Substitutions in an antibody against a glutaredoxin-like protein

An arginine projects from a loop of the target, a glutaredoxin-like protein from Bilateria, at a site that mixes charged, polar and hydrophobic side chains. Every structure and outcome described here is computed, and none is measured.

Target: MLTLLPRLLHQTKNHHFLRRCCSQRPLPVLTLFTKDPCPLCDEAKEVLEPYKHKFVLQEVDISLPENSVWHDRYKYDIPVFHLNGQFLMMHRVNTNILEKGLAKAERQTTQ

Starting antibody Fv: VH: QVQLVQSGAEVKKPGASVKVSCKAFGYPSNIPHIHWVRQAPGQGLEWVGWILSFDLYVNYAQKFQGRVTMTRDTSISTAYMELSRLRSDDTAVYYCARRVGRILGFAIWGQGTMVTVSS VL: DIQMTQSPSSVSASVGDRVTIACRASESINKDLNWYQQRPGKAPQLLIYAASRLQSGVPSRFSGSGSGTDFTLTINSLQPEDFATYYCQQDYDLPLTFGGGTKLEIK

Folding the sequences together gives this model.
């Protein structure tokens, strides 16, 4: 069964808009392993504020039953950060490491 | 309170390898990460590298790249640092160290392991 | 690599003196600077982290200050147990690096 894509997007002024949308780069996913309460995680999110436009923040609450693997792994070290699924930093936001990681992720999405 | 206890002193010949252990005691005794720092006699402190136990992530100082290997055995709460192709200027005390919670420096140190490289 | 330069390399002082040790980073490290004390034959012990935060159990006569490239450890009212070697260490970038140390001797 063929599902037709809307021809309106390909045959209108939105044809140019569609091409520009397709060239946009996806933001990297920054994963914060956290729990409630976690004052250090709250402090870390404040440090992240100037960078929020450069990533999608995913929070993982390690105290939830479905996250027991992350709880066992990280319960003594939160906040822990992964960038695009890879370990980046722990205990705090190190802005130098964050900036280098974001720059590396941007390079990989342009290539 | 967590304590780090290291293996005993070693005497090696040039060209040999040495493997130093660092065991965590106390609760919690897991070793989520361990740093290694060395100190030549009468000299300052030098960072060798670190290992993140559960992700097997390692980072070594460039001067040790290719000669150092950091590993762990989580079942016995022990981290290891192996240094190969030993030279006389590798003679030093080797420390393991770690952070604790919000304390960003190395709050916990092992007692050190003297490694002597001599012919 | 970020180089850490300590000064002076040694200092002689008397009990009760105020001692200041300087540490300079080759580039800005924000406040990512730790201080350690090492007594002869012992492992280093953390005194100060994040430039100015005192580790638990460290006497209040120790204080740290600074940001960017210039940092200071101050010991007010020096005690006999304070003679040791002091190291700064940057925690900003890998490889982690230490200053060359400052040996504090009691006259």
């Amino acid at each position: 069964m063929l599902t037709l894509l809307p021809r309106l997007l390909h045959q209108t002024k939105n044809h140019h808009f569609l091409r520009r949308c397709c060239s946009q780069r996806p933001l990297p996913v920054l994963t914060l392993f956290t729990k409630d309460p976690c004052p250090l995680c709250d402090e870390a999110k404040e440090v992240l504020e100037p960078y929020k436009h450069k990533f999608v923040l995913q929070e993982v609450d390690i105290s939830l039953p479905e996250n027991s693997v992350w709880h066992d792994r990280y319960k003594y070290d939160i906040p822990v950060f992964h960038l695009n699924g890879q370990f980046l930093m722990m205990h705090r936001v190190n802005t130098n490491i964050l900036e280098k990681g974001l720059a590396k992720a941007e390079r990989q999405t342009t290539q | 309170q967590v304590q780090l206890v290291q293996s005993g002193a070693e005497v090696k010949k040039p060209g040999a390898s040495v493997k130093v252990s660092c065991k965590a005691f106390g609760y919690p005794s897991n070793i989520p990460h361990i740093h290694w720092v060395r100190q030549a006699p009468g000299q300052g402190l030098e960072w060798v590298g670190w290992i993140l136990s559960f992700d097997l992530y390692v980072n070594y100082a460039q001067k040790f790249q290719g000669r150092v290997t950091m590993t762990r055995d989580t079942s016995i709460s022990t981290a290891y640092m192996e240094l190969s192709r030993l030279r006389s200027d590798d003679t030093a005390v080797y420390y393991c160290a770690r952070r604790v919670g919000r304390i960003l420096g190395f709050a916990i140190w092992g007692q050190g392991t003297m490694v002597t490289v001599s012919s | 690599d970020i180089q850490m330069t300590q000064s002076p390399s040694s200092v002689s002082a008397s009990v009760g003196d105020r001692v200041t040790i300087a540490c300079r980073a080759s580039e800005s490290i924000n406040k990512d600077l730790n201080w350690y004390q090492q007594r002869p034959g012992k492992a280093p012990q953390l005194l100060i982290y994040a430039a100015s935060r005192l580790q638990s159990g460290v006497p209040s006569r120790f204080s740290g200050s600074g940001s960017g490239t210039d940092f200071t450890l101050t010991i007010n009212s020096l005690q006999p147990e304070d003679f040791a070697t002091y190291y700064c260490q940057q925690d900003y970038d890998l490889p982690l690096t230490f200053g060359g140390g400052t040996k504090l001797e009691i006259k």

Numbering is sequential along each chain. Antibody residues carry VH or VL, and all others belong to the target. Each variant is built on and compared with the baseline, the best design so far.

What follows from VH F54M/VH R102S/VL D91I? The original residues respectively rest on R73, lie against L40 and make a backbone hydrogen bond to R92.

Prediction: The variant ranks lower. No reliable complex emerges, and the loss cannot be assigned to any one substitution.

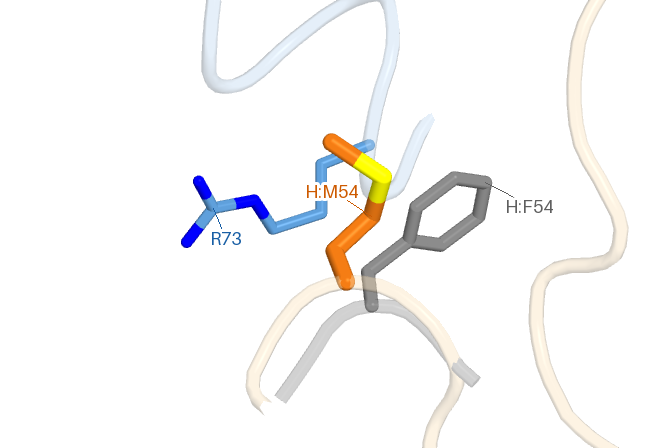
VH F54M beside R73, with the old side chain gray, the new one orange and the target blue. Throughout, dashed lines are the polar contacts of just the one model drawn; the discussion ignores those that don't recur across predictions.

How does VH P28T/L52P/F54Y fare, where the proline touches Y76, the leucine F87 and M90, and the phenylalanine R73?

Prediction: Computed binding goes down, and the pose is uncertain. Proline at VH 52 may distort CDR-H2 and sacrifice hydrophobic packing, though its effect is not isolated.

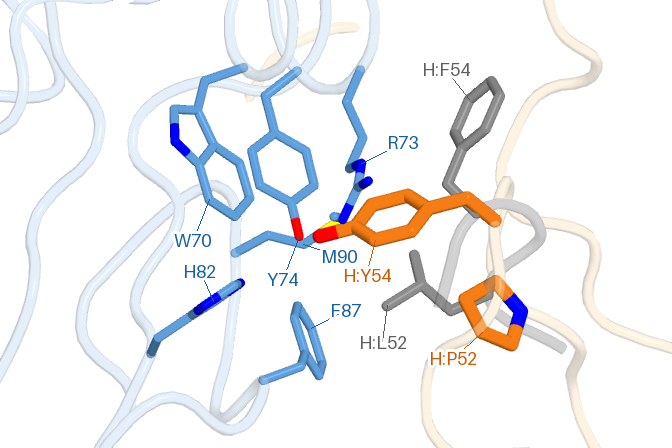
VH L52P/F54Y laid onto the baseline pose, near R73, F87 and M90.

What if VH F54D alone replaces the ring lying on R73 with a carboxylate?

Prediction: Predicted binding is reduced, with no dependable pose. Aspartate could pair with arginine, but this spot seems to prefer a broad ring against the arginine's side chain.

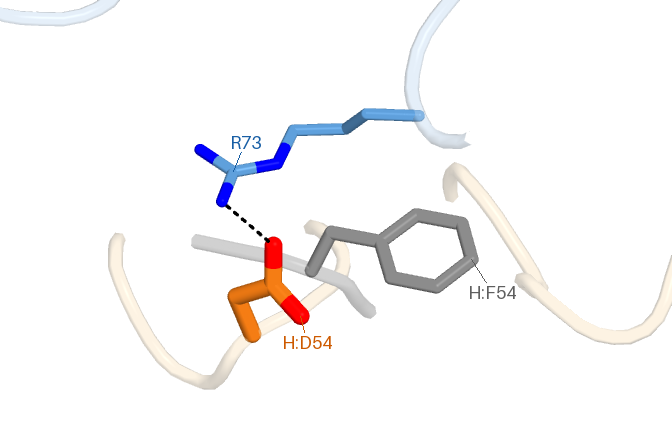
VH F54D beside R73.

Does VH P28S matter, given that the proline sits against Y76?

Prediction: Computed binding is essentially unchanged, so the baseline stays. Serine still meets Y76, and VH H33 gains contact with M90. Touching Y76 apparently does not require proline's ring.

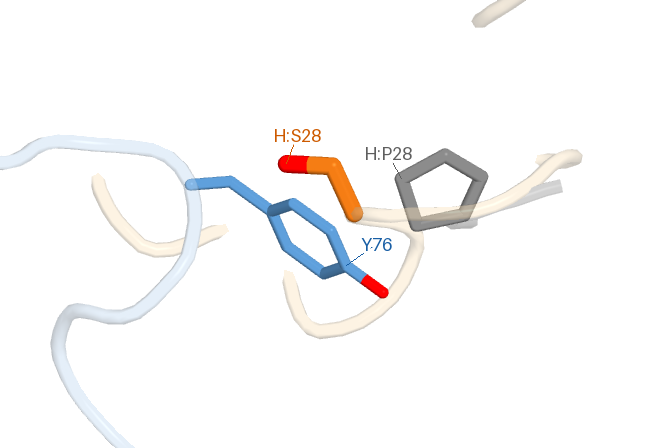
VH P28S beside Y76.

VH D55 forms a salt bridge with R73 and a hydrogen bond to Y74. What does VH D55E do?

Prediction: It is predicted to impair binding, and the antibody cannot be placed reliably. Since the charge is conserved, the extra methylene probably puts the carboxylate out of position.

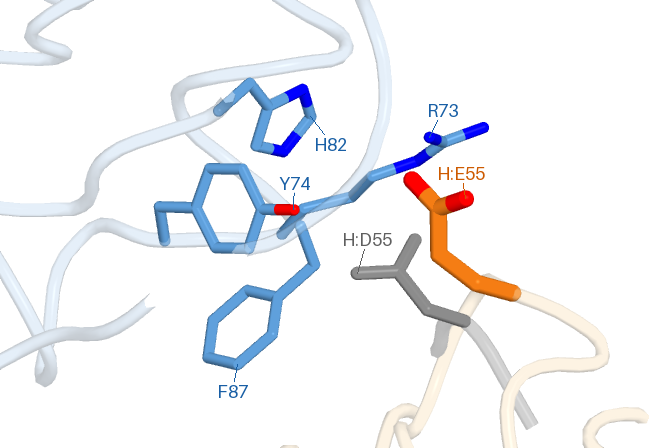
VH D55E near R73 and Y74.

What about VH Y27A/F54Q/D55Y, where the tyrosine grazes Y76, the phenylalanine rests on R73, and the aspartate engages R73 and Y74?

Prediction: The predicted effect is negative, and the new contacts are uncertain. Removing both the ring and the charge beside R73 is a plausible cause.

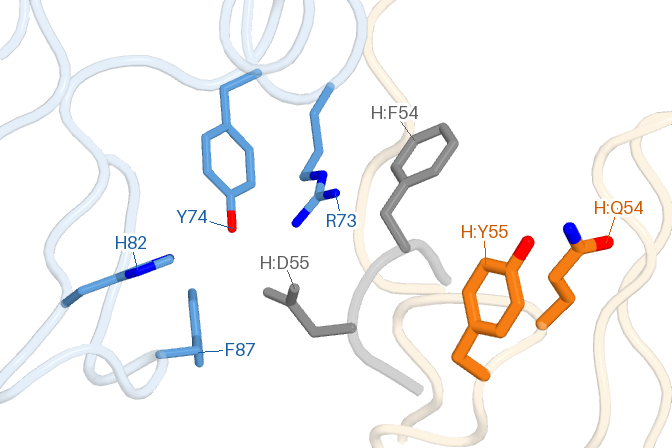
VH F54Q/D55Y laid onto the baseline pose, near R73 and Y74.

VL Y92 in CDR-L3 lies against N96 and makes backbone hydrogen bonds to N94 and N96. What happens with VL Y92Q?

Prediction: This variant ranks lower and yields no trustworthy pose. Glutamine could make the same backbone bonds, which suggests that the ring itself contributes.

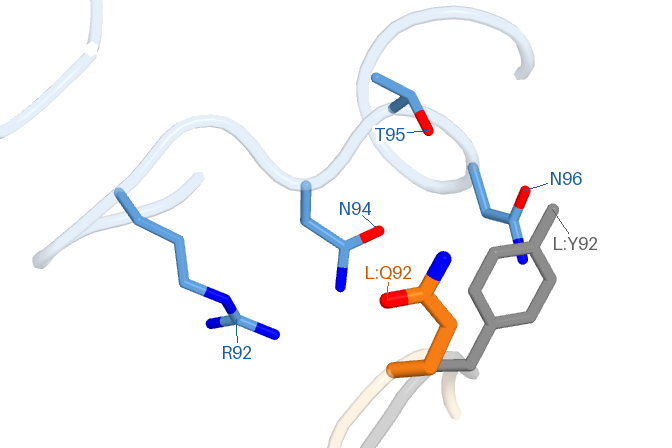
VL Y92Q near N94 and N96.

VH R98 in CDR-H3 has no consistent contact with the target. What comes of VH R98Y?

Prediction: The ranking is about the same, and the substitution is not kept. Tyrosine also finds no steady partner. Elsewhere, VH H33 hydrogen-bonds to D77 and joins VH W50 against M90, without evident benefit.

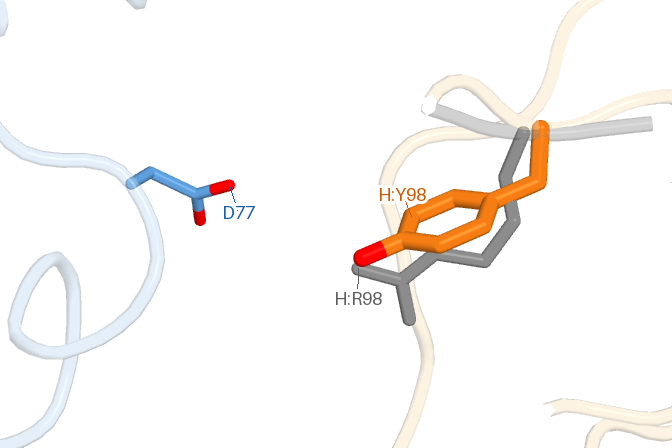
VH R98Y with D77.

What if VL Y92W puts an indole in place of the phenol against N96?

Prediction: Computed binding goes up, and this becomes the baseline. Tryptophan keeps the packing and the backbone bonds to N94 and N96. With the partners unchanged, its wider ring may simply cover N96 better.

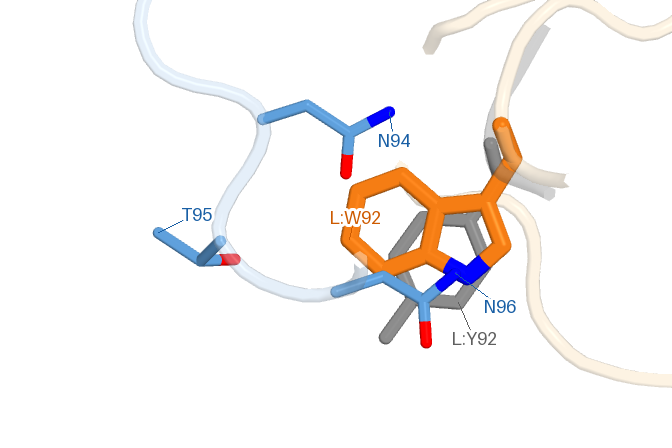
VL Y92W beside N94, T95 and N96.

How does VH P32A/F54Y/R102P fare, where the old residues rest on D77, R73 and L40 respectively?

Prediction: It ranks higher, and all three substitutions enter the baseline. Alanine only brushes R73 and D77, tyrosine stays on R73, and proline stays on L40. VH R99 no longer lies close to R92, so less repulsion between positive charges may help, but no single substitution can take the credit.

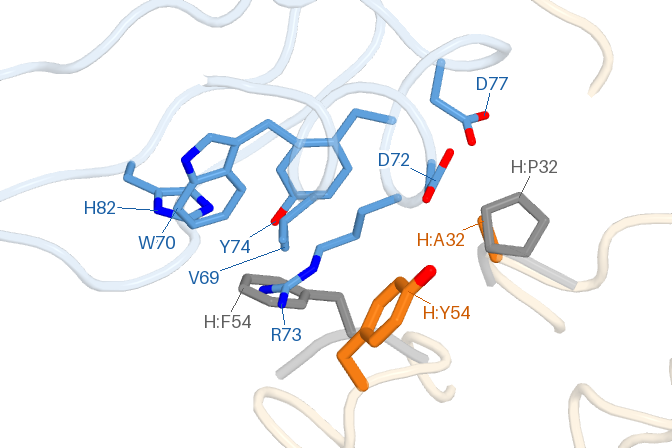
VH P32A/F54Y near R73, Y74 and D77.

What follows from VH A32P/VH Y54G/VL W92Y? The alanine grazes R73 and D77, the tyrosine lies on R73, and the tryptophan engages N94 and N96.

Prediction: Predicted binding is greatly reduced. Neither new VH residue holds a steady contact, while VL Y92 keeps the backbone bonds and packing. Stripping the ring from R73 probably compounds the loss of tryptophan.

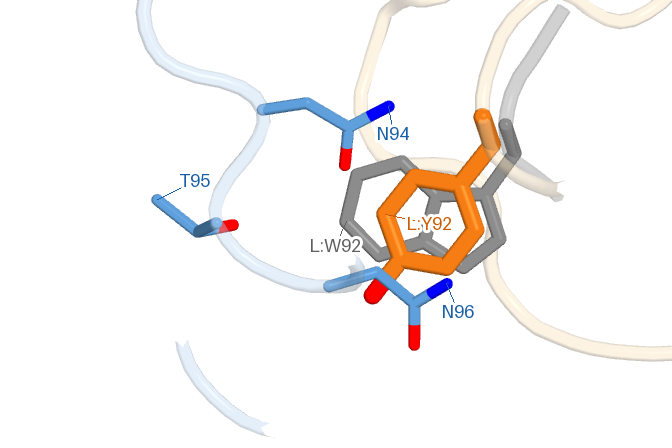
VL W92Y beside N94, T95 and N96.

And VH P28I/VL D32T/VL W92N, where the proline touches Y76, the aspartate forms a salt bridge with R92, and the tryptophan covers N96?

Prediction: The variant ranks far lower, without a reliable pose. Threonine cannot supply the charge, nor asparagine the aromatic surface, and both losses may contribute.

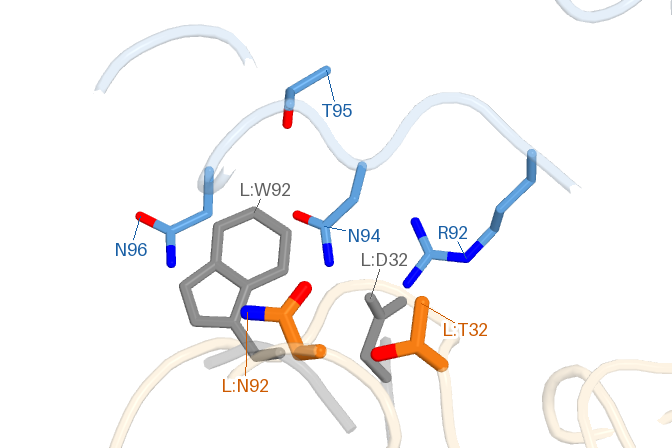
VL D32T/W92N near R92, N94 and N96.

In the present baseline, VH H33 sits against M90. What does VH H33L do?

Prediction: It is predicted to improve binding and is carried forward. Leucine stays on M90, VH Y57 gains packing against Q86, and VH R99 loses its packing on H91. A nonpolar side chain likely suits methionine better than a polar imidazole does.

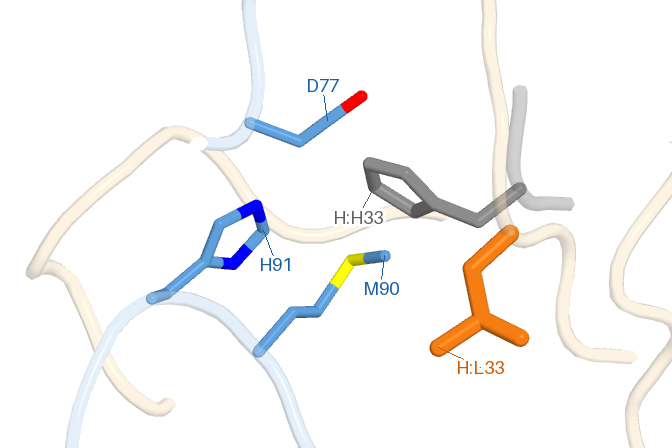
VH H33L near D77, M90 and H91.

What about VH Y57L/VL D91E/VL L96F? The tyrosine hydrogen-bonds to Q86 and lies on Q86 and F87, the aspartate brushes R92 and N94, and the leucine has no steady target partner.

Prediction: The predicted effect is positive, and all three join the baseline. VH L57 keeps only F87, VL E91 makes a backbone hydrogen bond to N94, and VL F96 still lacks a steady contact. VH R99 now lies against H91 and hydrogen-bonds to it. Better seating along this target loop may outweigh the lost Q86 contacts, though the contributions cannot be separated.

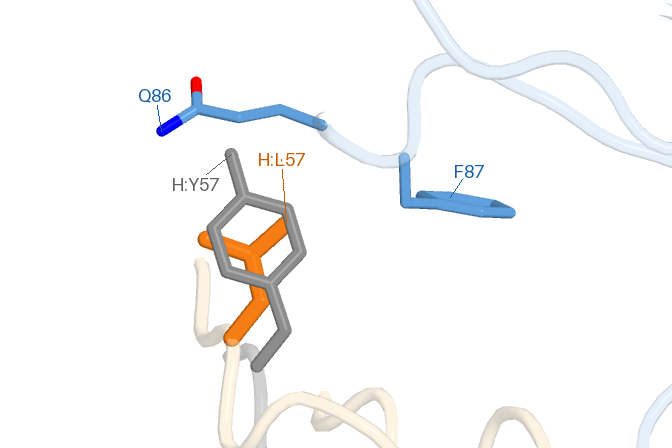
VH Y57L beside Q86 and F87.

What happens with VH A32Y/I34V/Y54F? The alanine grazes D77, the isoleucine has no consistent target contact, and the tyrosine rests on R73 and Y74 while hydrogen-bonding to the R73 backbone.

Prediction: Computed binding goes down. VH Y32 presses against D77, valine finds no steady partner, and VH F54 retains only the packing on R73. Losing the hydroxyl's hydrogen bond is a likely cost, although the added bulk at VH 32 could also matter.

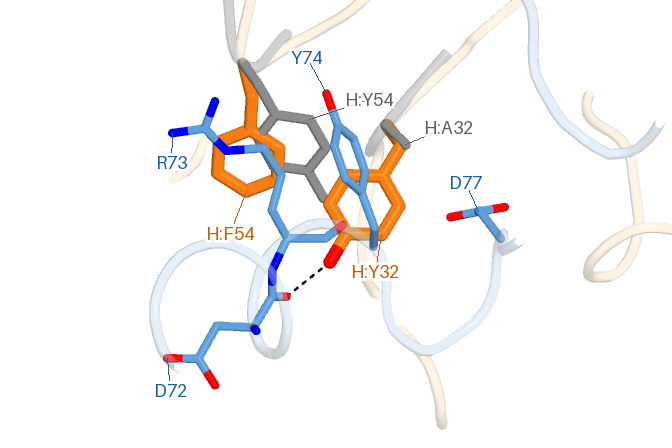
VH A32Y/Y54F near R73, Y74 and D77.

The best design overall carries VH P32A/H33L/F54Y/Y57L/R102P and VL D91E/Y92W/L96F. It ranks far higher than the start in predicted binding, and its interface is modelled with confidence.

Final design: VH: QVQLVQSGAEVKKPGASVKVSCKAFGYPSNIALIHWVRQAPGQGLEWVGWILSYDLLVNYAQKFQGRVTMTRDTSISTAYMELSRLRSDDTAVYYCARRVGPILGFAIWGQGTMVTVSS VL: DIQMTQSPSSVSASVGDRVTIACRASESINKDLNWYQQRPGKAPQLLIYAASRLQSGVPSRFSGSGSGTDFTLTINSLQPEDFATYYCQQEWDLPFTFGGGTKLEIK

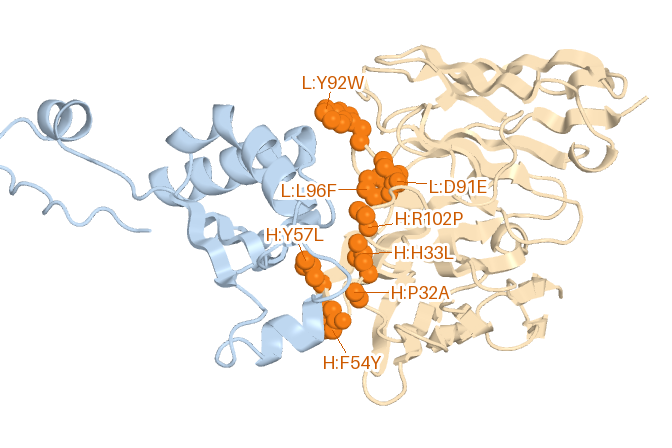
The whole final complex, with the target pale blue, the antibody pale orange and side chains that differ from the start as orange spheres.

What, then, does this target want? Around R73, the predictions favor an aromatic ring at VH 54, probably best as tyrosine, beside a short aspartate at VH 55. Against N96, they favor tryptophan over tyrosine at VL 92, and against M90, leucine over histidine at VH 33. VH W50, VH L52 and VH L57 give F87 a hydrophobic cover.

The final model also pairs VL D32 with R92 and VL D93 with K100, places VH Y27 and VH P28 on Y76, and spreads CDR-H3 over L40, H91 and R92, although VH R99 again sits near the like charge of R92. The individual worth of these contacts is less certain, and VH 28 tolerates serine. The predictions argue against nonaromatic residues at VH 54 or VL 92, against lengthening the acid at VH 55 and, more tentatively, against proline at VH 52 or removing the charge at VL 32.